The binder, a nanobody, covers a mostly helical face of a transcriptional regulator from Alcaligenaceae, where nonpolar side chains and tyrosines lie beside glycines and polar residues.

Target sequence: MEKLKLEALAAYVKAKRGRLTDLAKGLGVSDSYLSQMISGERPMDPTYCVAIEKLTKGKVPRASCRPLDGHVIWSKPVRAPRASMTSEASA

Starting binder: EVQLVESGGGLVQPGGSLRLSCTTSTSISRFHNMGWYRQAPGKQRELVASIFKAGVIVYADSMKGRFTISRDNARNTVFLEMNNLTTEDTAVYYCNAKRLGPSDRELSYWGQGTQVTVSS

Here is the predicted structure of the unmutated complex.
């Protein structure tokens, strides 16, 4: 099976010292565990992808953490409420 | 061995509310992630809500802001408050807890589930 590096997340953690450790702490996993997911050695569960998007304030989109099937997982059409509502939109 | 016990399920009318509880046999601080999943007949188990140890919360998009996950570390309990229930919410709800074991193997523990039925 081909291992697929998560390029967006890799770029994010490389851009500033300490980002890998901060994200790992936010997820409650080791730096090594997170590094394995970035390198493609370990698959990233969709729940982690959403958490990473939140922790990076949107800089790392959840679908970028699952490049092969994120489009299926999060392809559900957004049923936007009528204009008067402020409810959370689907991601 | 880790045990997860769900409670709070039952029969409720559409528009009603339920609060599910999941109590663990060990400190919940040992888990990096706990959450709620559900499975309706003939469907795959799906995420409802999840909470990471540091407090990050993830909800499935289909919950539309109607559900709230929370935890009480002192009581080793995770809650799911479900509001404005519809018949589409009918399912068995499962508590899940995840921790890292030896060699960073992710270990996953499941409760036996609690039935939620939304019916007129």
């Amino acid at each position: 099976m081909e291992k697929l590096k998560l390029e967006a997340l890799a770029a994010y953690v490389k851009a500033k010292r300490g980002r890998l450790t901060d994200l790992a702490k936010g997820l409650g996993v080791s730096d090594s565990y997170l590094s394995q997911m970035i390198s493609g050695e370990r698959p990233m569960d969709p729940t982690y992808c959403v958490a990473i998007e939140k922790l990076t304030k949107g800089k790392v989109p959840r679908a970028s953490c699952r490049p092969l099937d994120g489009h299926v997982i999060w392809s559900k059409p957004v049923r936007a409420p009528r204009a008067s509502m402020t409810s959370e939109a689907s991601a | 061995e880790v045990q997860l016990v769900e409670s709070g399920g039952g029969l409720v009318q559409p528009g009603g509310s339920l609060r599910l509880s999941c109590t663990t046999s060990t400190s919940i601080s040992r888990f990096h992630n706990m959450g709620w999943y559900r499975q309706a007949p003939g469907k795959q188990r799906e995420l409802v809500a999840s909470i990471f140890k540091a407090g990050v919360i993830v909800y499935a998009d289909s919950m539309k802001g109607r559900f709230t996950i929370s935890r009480d570390n002192a009581r080793n309990t995770v809650f799911l408050e479900m509001n404005n229930l519809t018949t589409e919410d009918t399912a068995v709800y499962y508590c899940n807890a995840k921790r890292l074991g030896p060699s960073d193997r992710e270990l996953s523990y499941w409760g036996q589930g609690t039935q939620v039925t939304v019916s007129s």

Numbering is sequential along each chain, not by an antibody scheme. All structures and outcomes here are computational predictions, not measurements. Substitutions are always in the binder, and the starting sequence is the first best design so far.

## Candidate 1

With F to R at position 52 and V to R at position 56, the simulated complex binds far less favorably than the starting design. These CDR2 positions originally pack against target L27, T47, Y48, A51 and L55. No reliable pose emerges, plausibly because charged side chains suit this largely nonpolar patch poorly.

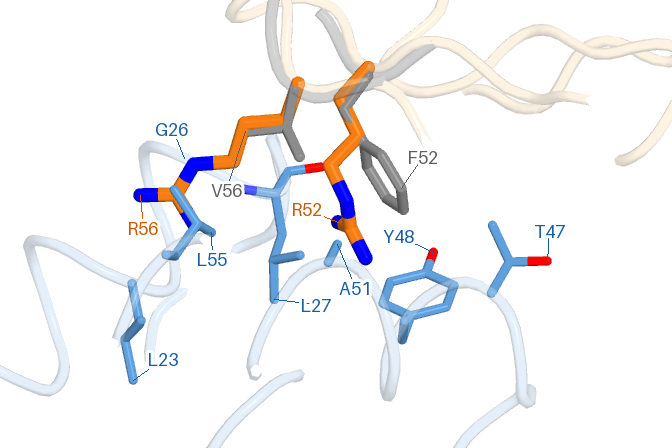
R at positions 52 and 56, laid onto the earlier pose near target L27, Y48, A51 and L55, with old side chains gray, new ones orange and target residues blue. In every panel, a dashed line is a polar contact in that particular model; a bond that most other predictions lack is treated as absent in the text.

## Candidate 2

Combining V to I at position 58, L to V at position 100 and P to R at position 102 is predicted to be highly unfavorable for binding. Beforehand, binder V58 rests on target T47, V50 and A51, binder L100 meets target V29 and Y33, and position 102 has no stable contact. The variant cannot be placed confidently, leaving the cause unclear.

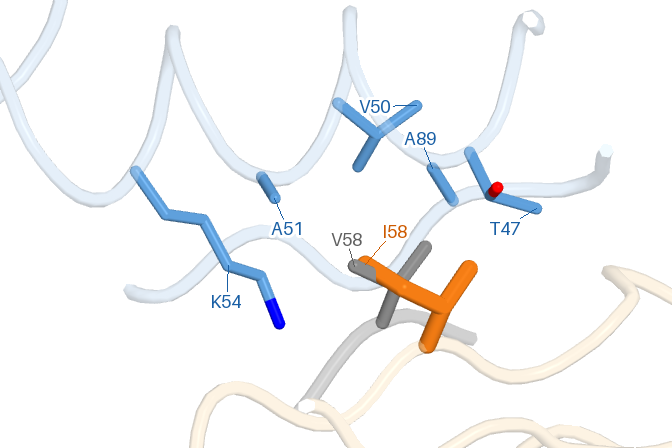
V to I at position 58, near target T47, V50 and A51.

## Candidate 3

After H to N at position 32 and A to N at position 54, predicted binding falls. In CDR1, N32 keeps the hydrogen bond to target Y48 and contact with G28 but loses V29. Binder N54 adds a hydrogen bond to the target G26 backbone, without net benefit.

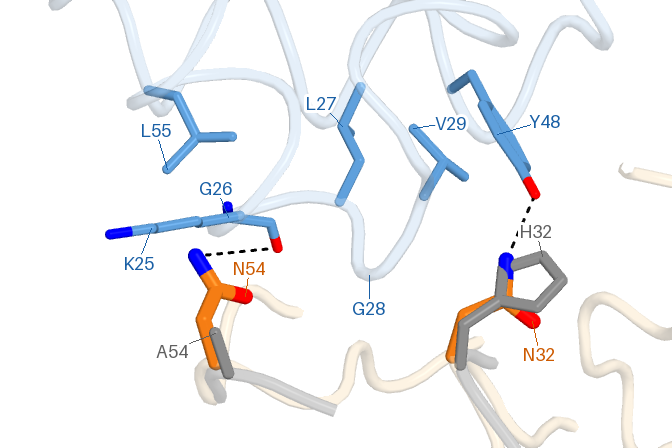
N at positions 32 and 54, near target G26, G28, V29 and Y48.

## Candidate 4

Together, V to I at position 58, L to V at position 100 and S to N at position 108 greatly hinder modeled binding. Position 108 had no lasting target contact, and again no dependable pose results. The substitutions shared with candidate 2 are suspects, but neither is isolated.

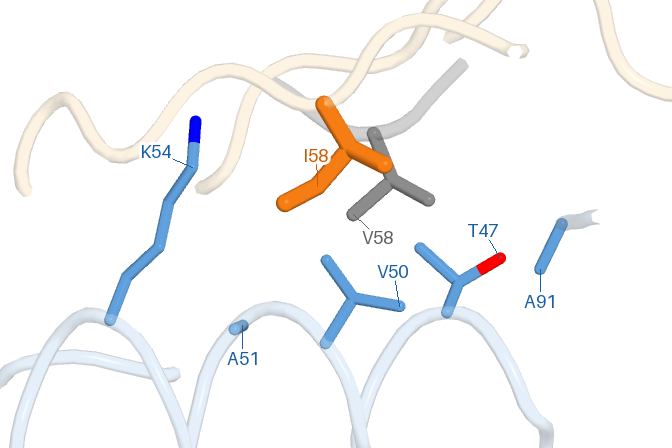
V to I at position 58, beside target T47, V50, A51 and K54.

## Candidate 5

The model suggests that I to Q at position 57, L to V at position 100 and G to T at position 101 tighten binding. Binder Q57 retains the backbone hydrogen bond to target K54, V100 keeps target Y33 but loses V29, and T101 stays free of steady contact. Binder D104 gains hydrogen bonds to target S32 and Q36, and framework L47 reaches target T47, which may explain the gain. All three substitutions carry forward, showing that V100 can be tolerated.

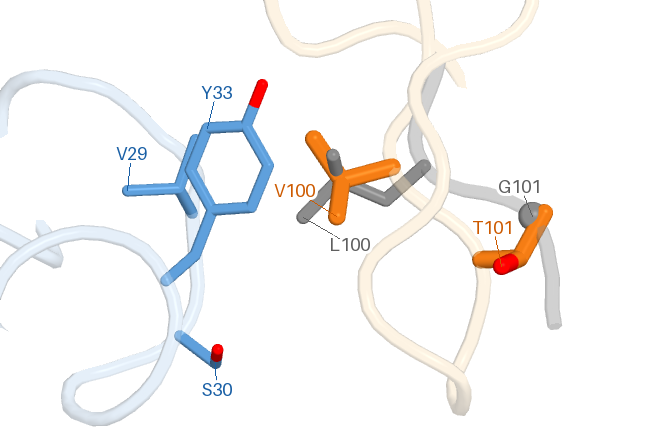
V at position 100 and T at position 101, near target V29, S30 and Y33.

## Candidate 6

With S to N at position 50, F to Y at position 52 and V to L at position 56, simulated binding is much weaker than in the best design so far. Binder S50 only grazed target T47, whereas F52 and V56 covered the nonpolar patch. Extra bulk may crowd it, though no trustworthy pose is available to check.

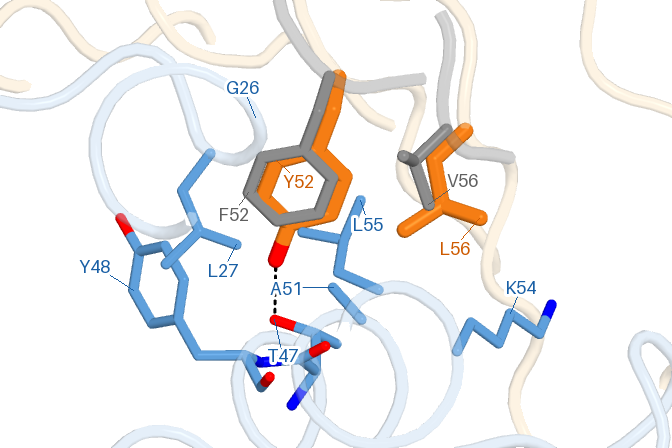
Y at position 52 and L at position 56, near target L27, Y48, A51 and L55.

## Candidate 7

The predicted effect of F to M at position 52 with D to F at position 104 is strongly unfavorable. The pair removes the ring against target L27 and Y48 and the CDR3 carboxylate amid target S30, S32 and Q36. Either loss could explain why the pose becomes uncertain.

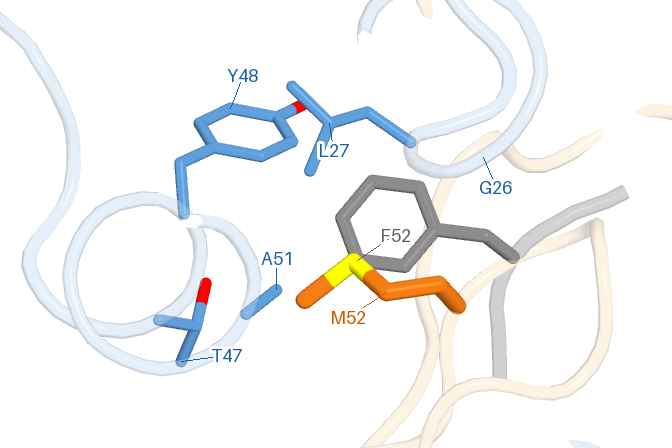
F to M at position 52, near target L27, T47, Y48 and A51.

## Candidate 8

After H to N at position 32 and S to T at position 50, computed binding rises. Binder N32 no longer packs against target Y48 but keeps its hydrogen bond, while T50, with an added methyl, now packs against target T47. Binder A54 gains a backbone-to-backbone hydrogen bond with target G26, and V100 reaches target V29. Both substitutions are kept, and the contrast with candidate 3 hints that N54 was the liability there.

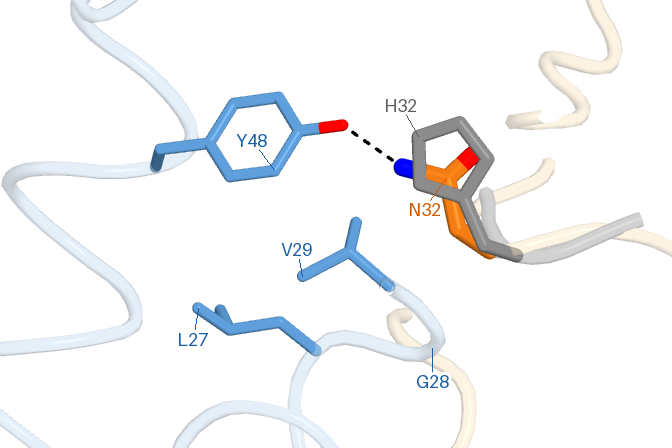
H to N at position 32, near target G28, V29 and Y48.

## Candidate 9

For this binder, N to L at position 33 with E to R at position 106 hinders predicted binding. Binder L33 turns a glancing contact with target Y48 into packing. Position 106 trades its hydrogen bond to Y48 for packing on target Y33 and a salt bridge with target D45. Binder L47 and T50 lose target T47, and K53 loses target G28, losses that may outweigh the new charge pair.

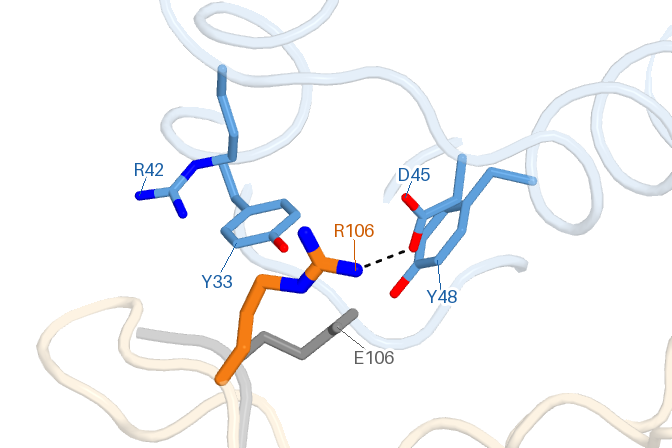
E to R at position 106, near target Y33, D45 and Y48.

## Candidate 10

The modeled complex indicates that N to T at position 32 with Y to W at position 59 strengthens binding. Binder T32 keeps target G28 but gives up V29 and the Y48 hydrogen bond. W59 has no steady contact where tyrosine brushed target S90, and binder L47 leaves target T47. These contacts do not explain the gain. Both substitutions carry forward.

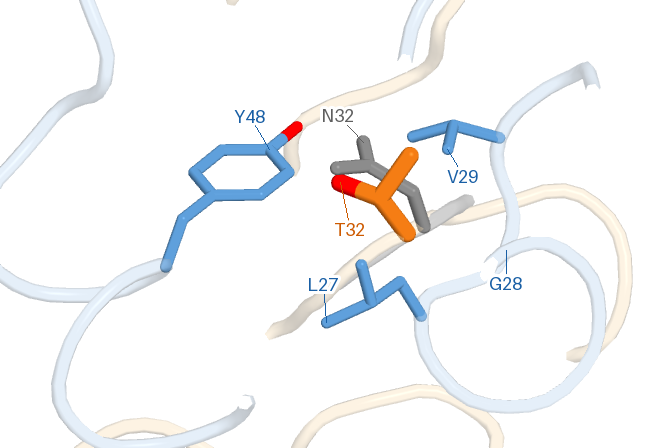
N to T at position 32, near target G28, V29 and Y48.

## Candidate 11

In simulations, T to N at position 32 with V to L at position 56 binds far less favorably than the best design so far. Binder N32 regains the hydrogen bond to target Y48, and L56 keeps valine's partners, target A51, K54 and L55. However, binder K53 and A54 lose target G28 and G26, suggesting that CDR2 sits less snugly.

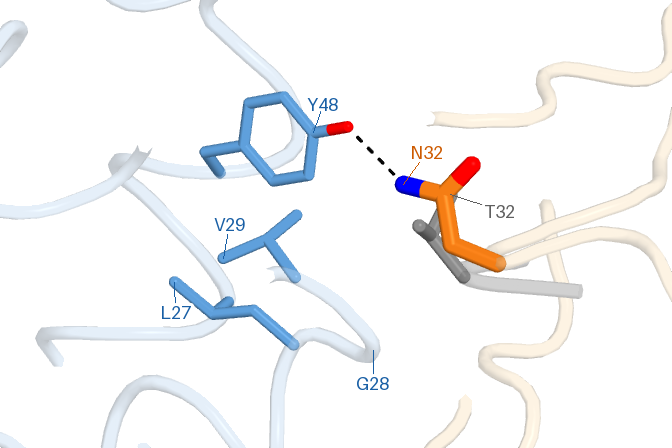
T to N at position 32, beside target L27, G28 and Y48.

## Candidate 12

The combination of T to N at position 32, T to S at position 50 and L to Y at position 107 is computed to be very unfavorable. Binder N32 hydrogen-bonds to target Y48 and the L27 backbone, S50 skims target T47, and position 107 remains without steady contact. The pose shifts, costing CDR2 its G26 hydrogen bond and packing on target G28 and, through binder V58, target T47.

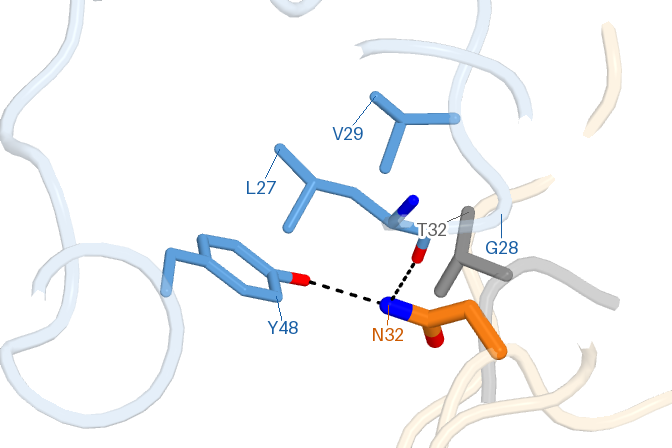
T to N at position 32, with target L27, G28, V29 and Y48.

## Candidate 13

After T to N at position 32 and V to I at position 58, predicted binding drops sharply. Binder N32 bonds as in candidate 12, and I58 still meets target T47, V50 and A51. The pose again moves, and CDR2 loses target G28 and the G26 hydrogen bond, which seem to matter more than the added bonds.

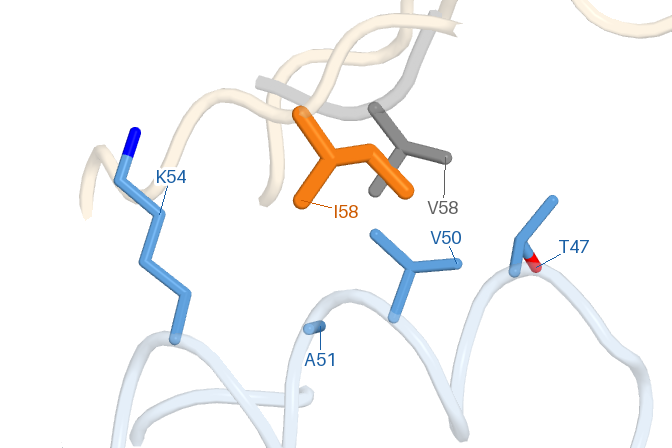
V to I at position 58, against target T47, V50 and A51.

## Candidate 14

Pairing F to L at position 52 with A to Y at position 54 severely hinders modeled binding. Binder L52 keeps only target L27, losing T47, Y48 and A51. The bulky Y54 leaves target G26 for K25. In CDR3, D104 loses target Q36, and E106 switches from target Y48 to Y33, close to the like-charged target D45. Disruption thus appears to spread beyond CDR2.

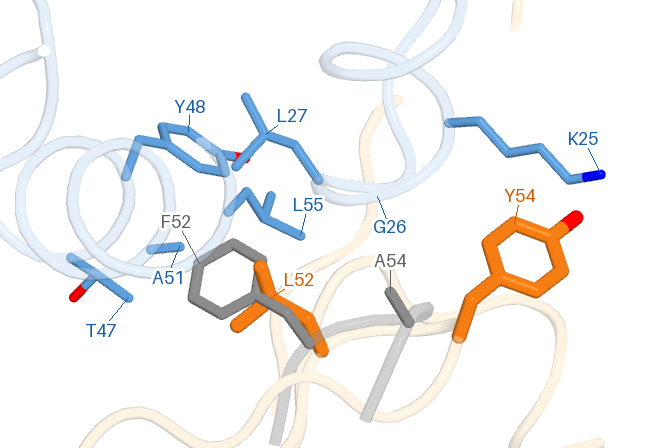
L at position 52 and Y at position 54, near target K25, G26, L27 and Y48.

## Candidate 15

The model suggests that Q to V at position 57 with V to I at position 58 loosens binding. Position 57 keeps its hydrogen bond to target K54, as expected of a backbone interaction. Binder I58 retains target V50 and A51 but exchanges T47 for K54, so the longer side chain may fit less well.

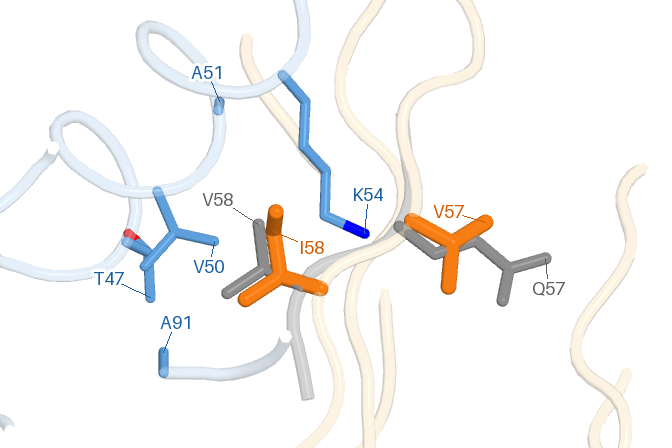
V at position 57 and I at position 58, near target T47, V50, A51 and K54.

## Candidate 16

With F to I at position 52 and D to N at position 104, simulated binding is less favorable. Binder I52 holds target L27 and A51 but not T47 or Y48, and V58 loses target A51. The neutral N104 preserves aspartate's contacts except the hydrogen bond to target Q36. New hydrogen bonds from binder T32 to target L27 and Y48 apparently do not compensate.

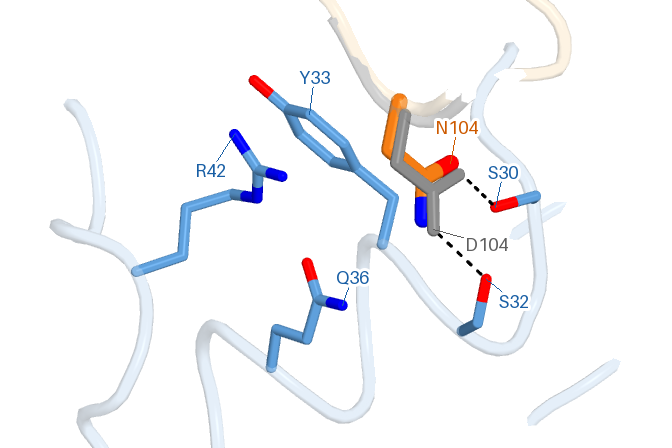
D to N at position 104, near target S30, S32, Y33, Q36 and R42.

## Candidate 17

The predicted effect of T to N at position 32, K to R at position 53 and V to L at position 56 is strongly unfavorable. Binder N32 and R53 now only brush target G28, while L56 keeps valine's partners. Binder A54 and Q57 lose their backbone hydrogen bonds to target G26 and K54, suggesting that CDR2 is displaced.

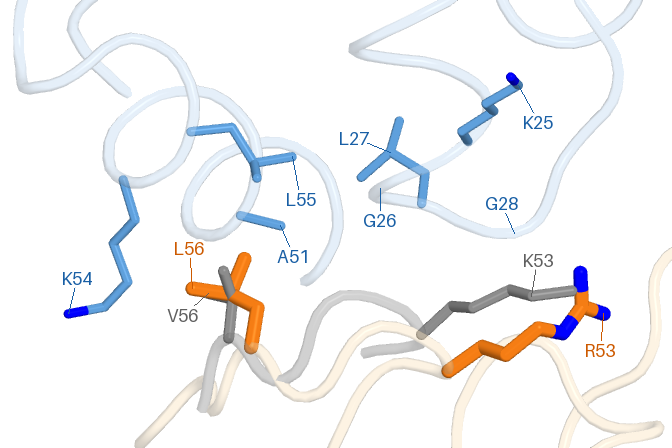
R at position 53 and L at position 56, near target G26, G28, K54 and L55.

## What the predictions favor

Candidate 10 is the best overall, with a confidently modeled interface and much better predicted binding than the start. It carries T32, T50, Q57, W59, V100 and T101.

Final binder: EVQLVESGGGLVQPGGSLRLSCTTSTSISRFTNMGWYRQAPGKQRELVATIFKAGVQVWADSMKGRFTISRDNARNTVFLEMNNLTTEDTAVYYCNAKRVTPSDRELSYWGQGTQVTVSS

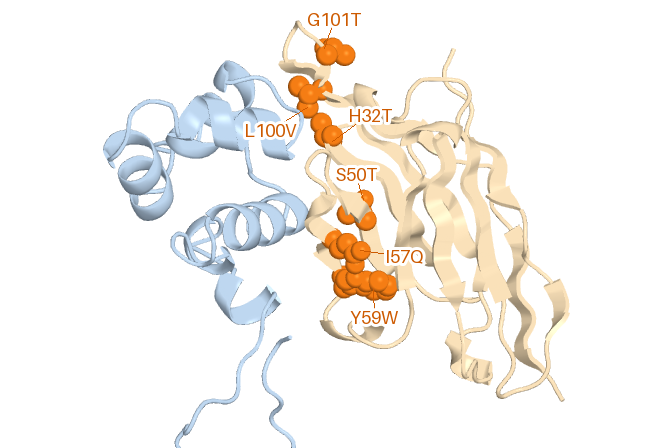
The final complex, with the target pale blue, the binder pale orange and side chains that differ from the start as orange spheres.

No substitution was tested alone, so preferences at single positions are inferences. The predictions favor a closely seated CDR2, with the F52 ring across target L27, T47, Y48 and A51, flanked by compact nonpolar V56 and V58. A small A54 and the backbone at position 57 hydrogen-bond to target G26 and K54, while binder T32 and K53 rest on target G28.

In CDR3, they favor a nonpolar V100 against target V29 and Y33, an acidic D104 among target S30, S32, Q36 and R42, and E106 bonded to target Y48. They argue against replacing binder F52 or D104, enlarging positions 54, 56 or 58, and gaining a hydrogen bond or salt bridge at the expense of CDR2's fit.